Biochemist: The target is a PfkB domain-containing carbohydrate kinase protein from Mesangiospermae: MLAYQGTSSTVNYDPCLASIISKTKILVVEGYLFELPGTIKTISKACEEARRSGALVAITASDVSCIERHYDDFWEIAGNCADVVFANSDEARALCNITAEDSSFSATRYLSHFVPLVSVTDGPKGSYIGVKGEAVYIPPSPCEPVDTCGAGDAYASGILYGILRGVSDLRGMGTLAARVAATVVRQQGTRLKVQDAVELVESFALHFEHSSISSDISSDHISSL

The starting minibinder has 63 residues: MKFKDFDLSKYFLFGLAVISEDEDGRVIVQTFIQSKDDDDGPINPLTMSFEEYLEFIALLSSR

Where do they meet?

Structural biologist: All structures and outcomes here are computational estimates, with nothing measured. The binder's second strand pairs with the target strand spanning Lys25 to Glu30. Its helix lies against a largely nonpolar surface including target Ala154, Tyr161 and Val184.

Biochemist: What about editing binder Val18 to Met and Leu54 to Val?

Structural biologist: Val18 touches target Ile20 and Thr24; Leu54 touches target Val180, Val184 and Leu192. The pair is predicted to be neutral, so the parent sequence stays. Met18 adds target Ile21 and Leu27, while Val54 trades Val184 for Leu200. Gains and losses may cancel.

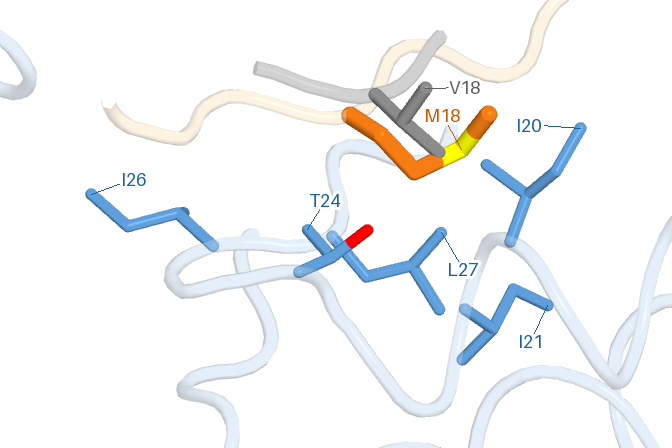
Binder Val18 (gray) to Met (orange), with target Ile20, Ile21, Thr24 and Leu27 (blue). Throughout, dashed lines are the polar contacts of just the one model drawn; the text follows the consensus of the predictions, so the two can differ.

Biochemist: Ala17 to His, Val27 to Trp and Leu60 to Phe?

Structural biologist: Ala17 pairs backbones with target Val28, Val27 meets target Tyr161 and Leu164, and Leu60 grazes target Met1 and Tyr4. These edits are predicted to be deleterious. His17 hydrogen-bonds to target Glu30, but the binder shifts and its Ile19 loses some packing, perhaps because of the added bulk.

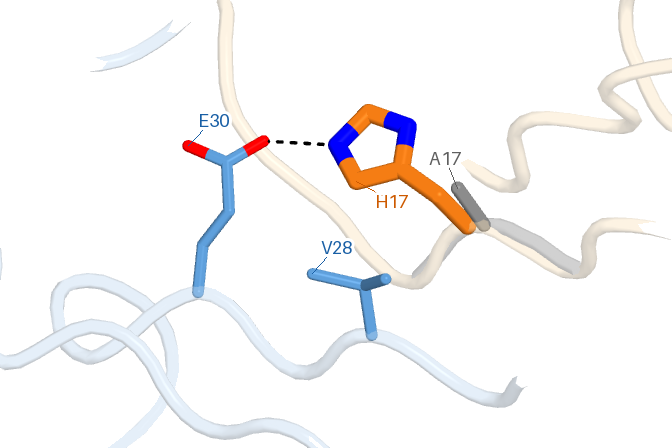
Ala17 to His, with target Val28 and Glu30.

Biochemist: Phe50 to Leu with Ile57 to Val?

Structural biologist: Phe50 rests on target Ser157 and Tyr161, Ile57 on target Asp153 and Ala154. The combination is predicted to be strongly deleterious. The binder moves, Leu50 meets target Val201 instead, and Val57 loses Ala154. The smaller side chains probably seat the helix poorly.

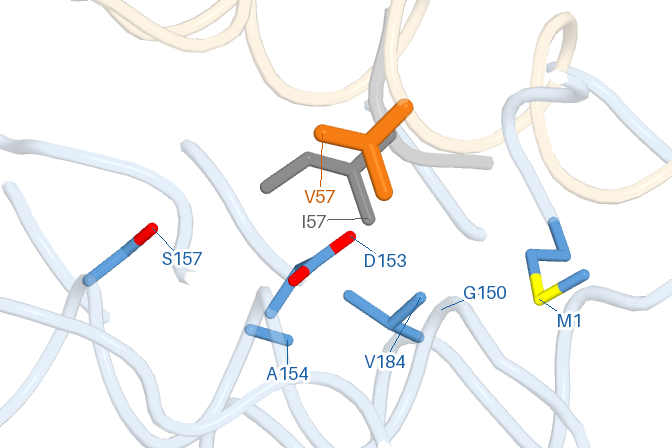
Ile57 to Val, with target Asp153 and Ala154.

Biochemist: How about Phe3 to Leu and Glu51 to Arg?

Structural biologist: Loop residue Phe3 has no lasting contact, and Glu51 brushes target Leu192 through Val194. The effect is predicted to be neutral. Arg51 lies against target Val194 and Val198 without evident benefit.

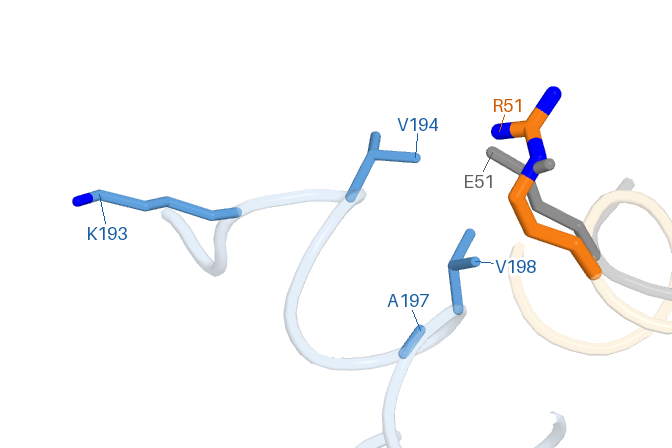
Glu51 to Arg, with target Val194 and Val198.

Biochemist: Gly41 to Thr and Glu55 to Leu?

Structural biologist: Neither Gly41, in a loop, nor Glu55, on the helix, steadily touches the target. Together the edits are predicted to be beneficial, and this design becomes the parent sequence. Leu55 covers target Leu192, Val194 and Ala197, while Thr41 stays off the interface. Burying that nonpolar patch may help, but neither edit is isolated.

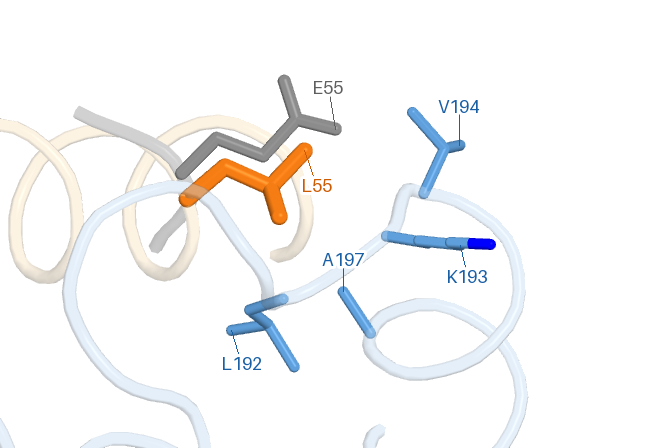
Glu55 to Leu, with target Leu192, Val194 and Ala197.

Biochemist: Ala17 to Ser with Gln34 to Ala?

Structural biologist: Ala17 has its backbone bond to target Val28, and Gln34 hydrogen-bonds to target Ser8. This pair is predicted to be deleterious. Ser17 keeps the pairing, but Ala34 loses its bond and binder Phe12 leaves target Gly6 and Thr7, suggesting a looser hold on that loop.

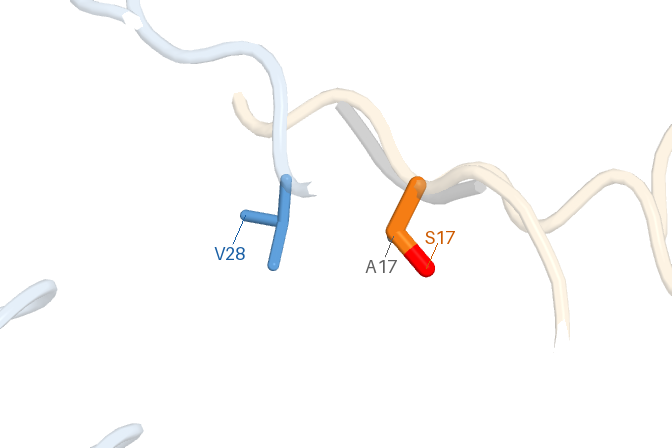
Ala17 to Ser, with target Val28.

Biochemist: What happens with Val18 to Glu and Phe50 to Trp?

Structural biologist: Val18 sits on target Ile20 and Thr24; Phe50 now meets target Ser157, Tyr161 and Val201. The result is predicted to be strongly deleterious. Glu18 puts charge against target Ile20 and Ile21, and Trp50 exchanges Val201 for Phe204. Either charge burial or crowding could be responsible.

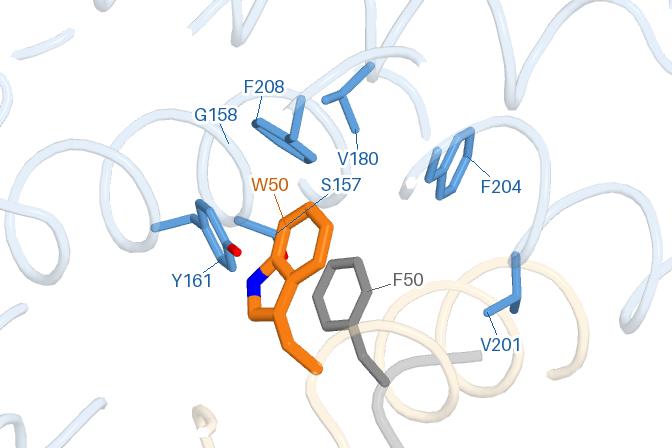
Phe50 to Trp, with target Ser157, Tyr161, Val201 and Phe204.

Biochemist: Leu54 to Phe and Ala58 to Val?

Structural biologist: Leu54 contacts target Val180 and Val184, while Ala58 skims target Val184 and Leu192. Enlarging both is predicted to be deleterious. Each finds new nonpolar partners, yet binder Ile57 loses target Ala154. Extra bulk may disturb the helix's fit.

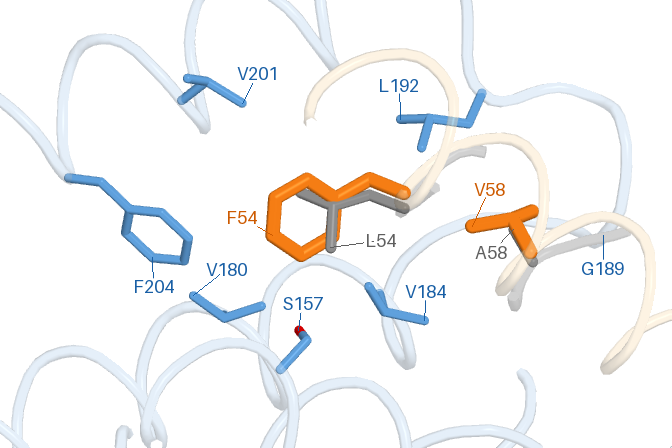
Leu54 to Phe and Ala58 to Val, with target Val180, Val184 and Leu192.

Biochemist: Gln30 to Arg, Phe50 to Glu and Leu60 to Phe?

Structural biologist: Gln30 grazes target Ile20, Phe50 occupies its site by target Tyr161, and Leu60 brushes the target's N-terminus. The trio is predicted to be strongly deleterious. Glu50 forms a salt bridge with target Arg165, but binder Leu54 loses target Val180 and Val184. The bridge probably cannot replace aromatic packing.

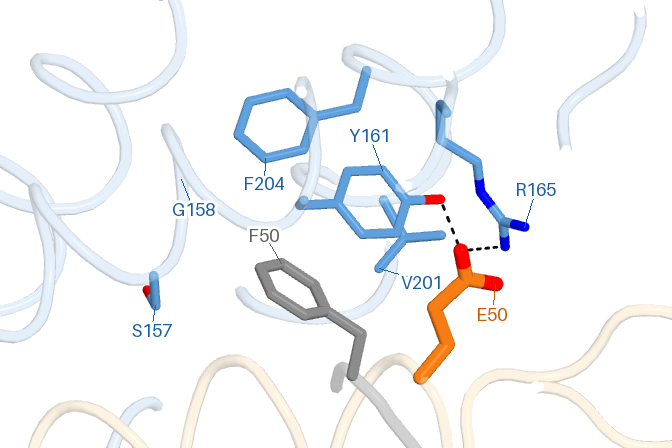
Phe50 to Glu, with target Tyr161, Arg165 and Val201.

Biochemist: And Leu16 to Asn with Ser61 to Val?

Structural biologist: Leu16 nestles among target Leu17, Val29 and Leu33; Ser61 lightly touches target Leu2, Cys149 and Gly150. These edits are predicted to be strongly deleterious. Val61 settles on Gly150, but Asn16 retains only Leu33, likely because a polar amide suits that greasy cluster poorly.

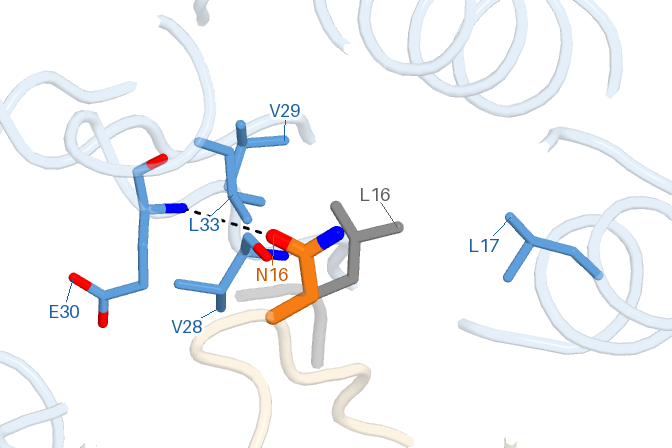
Leu16 to Asn, with target Leu17, Val29 and Leu33.

Biochemist: Ile19 to Glu, Phe50 to Leu and Ser62 to Gln?

Structural biologist: Ile19 pairs with the target strand and contacts its Ile26 and Val28, plus target Leu160. Phe50 adjoins target Tyr161, and Ser62 has no steady partner. The set is predicted to be strongly deleterious. The binder cannot be placed reliably, so its contacts are unknown. Charge in a nonpolar site and the missing ring are plausible causes.

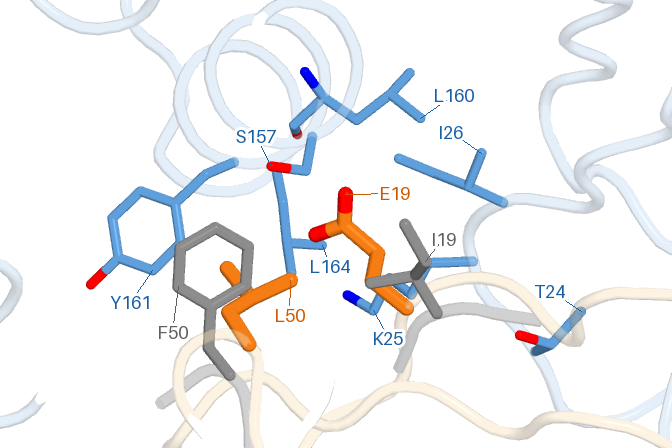
Ile19 to Glu and Phe50 to Leu, overlaid on the parent's pose, with target Ile26, Leu160 and Tyr161.

Biochemist: What about Phe12 to Arg, with Leu55 back to Glu?

Structural biologist: Phe12 lies along target Gly6 to Ser8, and Leu55 on target Leu192, Val194 and Ala197. This is predicted to be neutral, leaving the parent sequence unchanged. Both replacements make only glancing contact, so packing doesn't explain the result, and Leu55's importance is doubtful.

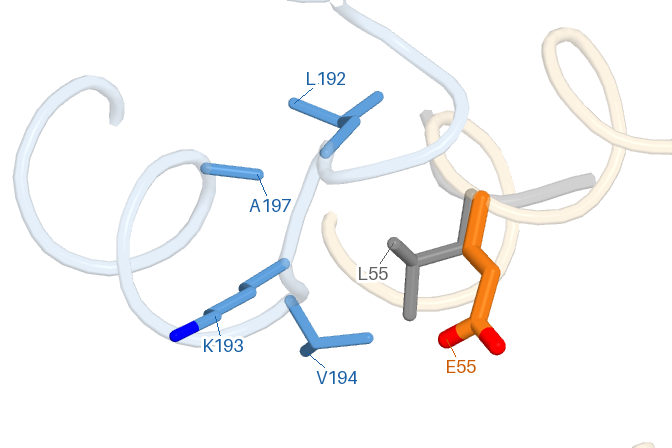
Leu55 to Glu, with target Leu192, Val194 and Ala197.

Biochemist: Ala17 to Ser, Ile19 to Leu and Val27 to Ile?

Structural biologist: Ala17 pairs with target Val28; Ile19 touches target Ile26, Val28 and Leu160; Val27 touches target Tyr161 and Leu164. The combination is predicted to be beneficial, and all three enter the parent sequence. Strand pairing persists, Leu19 trades Val28 for Leu164, and Ile27 adds target Arg165. These modest changes may refine the fit, though none earns credit alone.

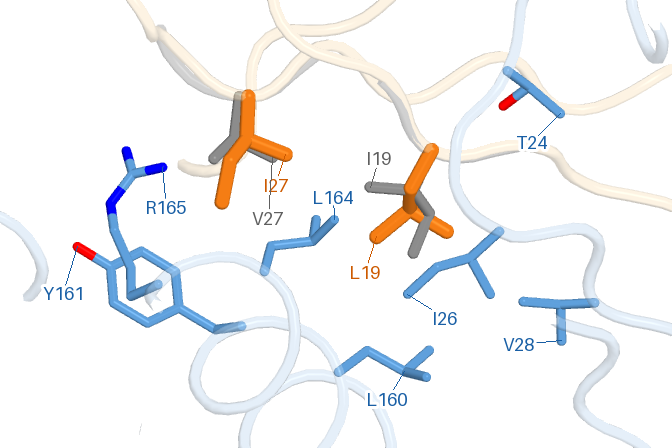
Ile19 to Leu and Val27 to Ile, with target Leu160, Tyr161, Leu164 and Arg165.

Biochemist: Leu13 to Glu, Arg26 to Lys and Ile43 to Val?

Structural biologist: Leu13 leans on target Tyr4, Arg26 grazes target Arg165, and Ile43 lacks a steady contact. Together they are predicted to be strongly deleterious edits. Glu13 leaves Tyr4 and sits near target Glu30, while Val43 just reaches target Val11. Lost packing and like-charge repulsion may both contribute.

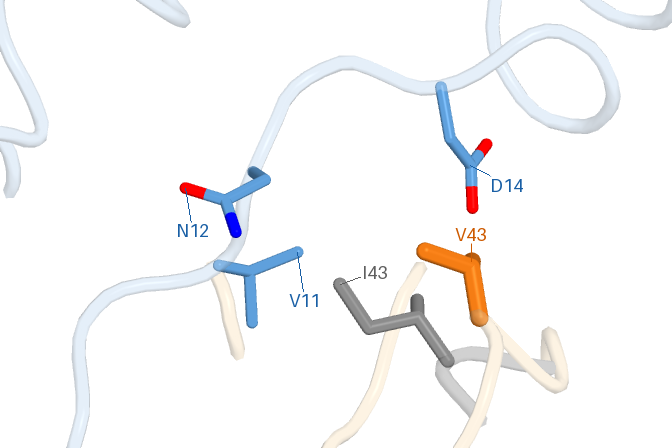
Ile43 to Val, with target Val11, Asn12 and Asp14.

Biochemist: Val18 to Ala and Ile33 to Ser?

Structural biologist: Val18 now contacts target Ile20, Thr24 and Leu27; Ile33 is off the interface. Shrinking both is predicted to be deleterious. Ala18 keeps only Thr24, probably leaving a gap, and Ser33 might destabilize the binder's own sheet.

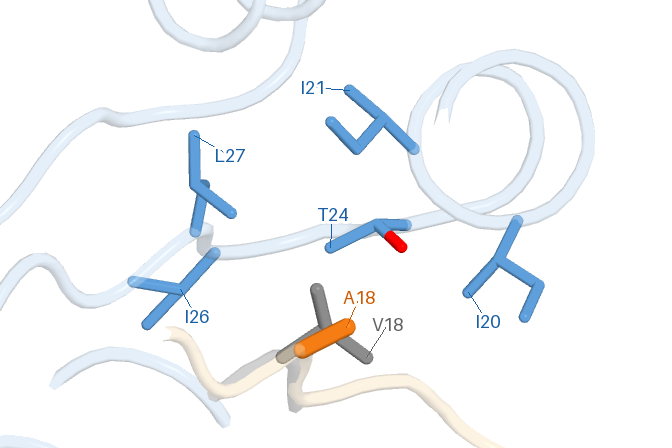
Val18 to Ala, with target Ile20, Thr24 and Leu27.

Biochemist: How do Phe32 to Tyr, Leu55 to Tyr and Ile57 to Thr fare?

Structural biologist: Phe32 covers target Leu17 and Ile20, Leu55 target Leu192 and Val194, and Ile57 target Asp153 and Ala154. The edits are predicted to be deleterious. Each position loses a nonpolar partner: Ile20, Val194 and Ala154, respectively. Hydroxyl groups may suit these surfaces poorly.

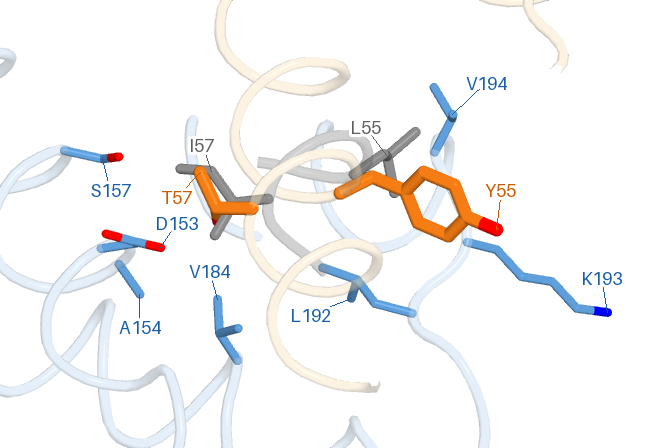
Ile57 to Thr and Leu55 to Tyr, with target Asp153, Ala154, Leu192 and Val194.

Biochemist: Gly15 to Gln with Leu54 to Phe?

Structural biologist: Gly15's backbone bonds to target Glu30 and Tyr32, and Leu54 touches target Val184. This pair is predicted to be strongly deleterious. Gln15 gains packing but loses the Tyr32 bond, and Phe54 leaves Val184 for target Val180, Leu200 and Val201. Both sites may have limited room.

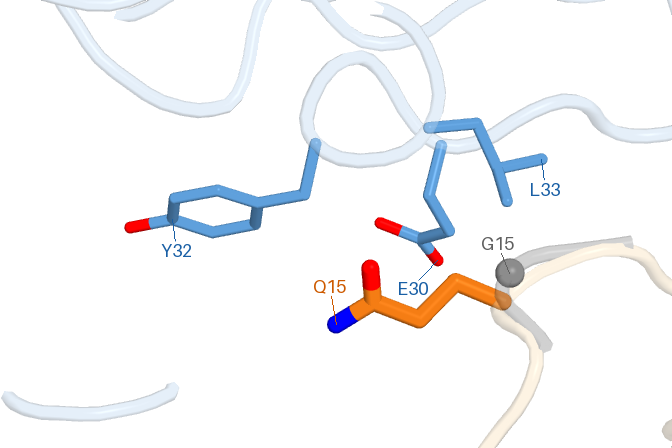
Gly15 to Gln, with target Glu30, Tyr32 and Leu33.

Biochemist: Leu13 to Phe, Ile27 to Asp and Glu51 to Trp?

Structural biologist: Leu13 meets target Tyr4; Ile27 meets target Tyr161, Leu164 and Arg165; Glu51 meets target Ala197, Val198 and Val201. The effect is predicted to be strongly deleterious. Phe13 moves to target Leu2, Trp51 turns to Tyr161, and Asp27 hardly reaches its neighbors. Binder Glu21 and Gly25 lose their bonds to Arg165, suggesting this whole edge loosens.

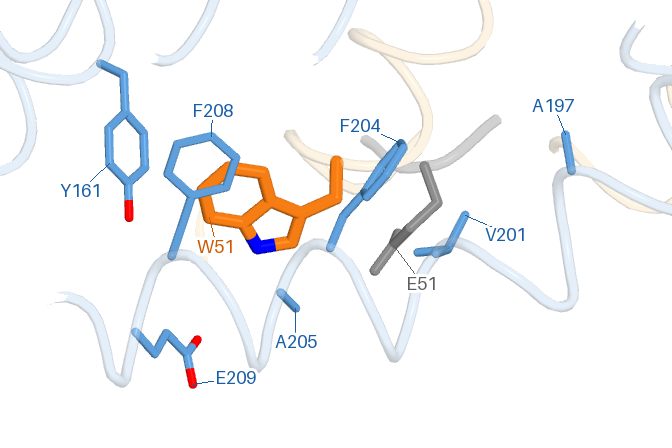
Glu51 to Trp, with target Tyr161, Ala197 and Val201.

Biochemist: Which design is best overall?

Structural biologist: The one carrying Ala17 to Ser, Ile19 to Leu, Val27 to Ile, Gly41 to Thr and Glu55 to Leu, whose interface is confidently predicted: MKFKDFDLSKYFLFGLSVLSEDEDGRIIVQTFIQSKDDDDTPINPLTMSFEEYLLFIALLSSR

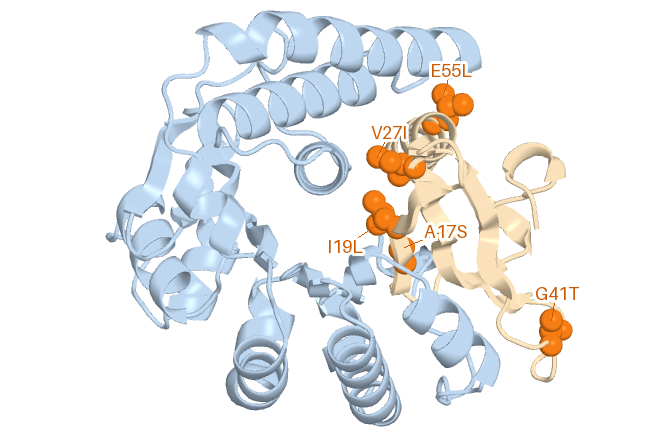
The final complex, with the target pale blue, the binder pale orange and the changed side chains as orange spheres.

Biochemist: So what does this target want from a binder?

Structural biologist: The predictions favor backbone pairing through binder positions 15, 17 and 19, with glycine at 15 and a small residue at 17. They favor aliphatic side chains at 13, 16, 18, 19 and 27, phenylalanine at 32, and Phe50, Leu54 and Ile57 along the helix. At the edges, binder Glu21 pairs with target Lys25 and Arg165, and binder Gln34 bonds to target Thr7. Leucine at 55 fits but seems optional.

Because the edits come in groups, these preferences are inferences. The predictions disfavor charged or polar groups at the nonpolar anchors, shrinking 18 or 57, enlarging 15 or 54, and replacing Phe50, even when the replacement makes new contacts.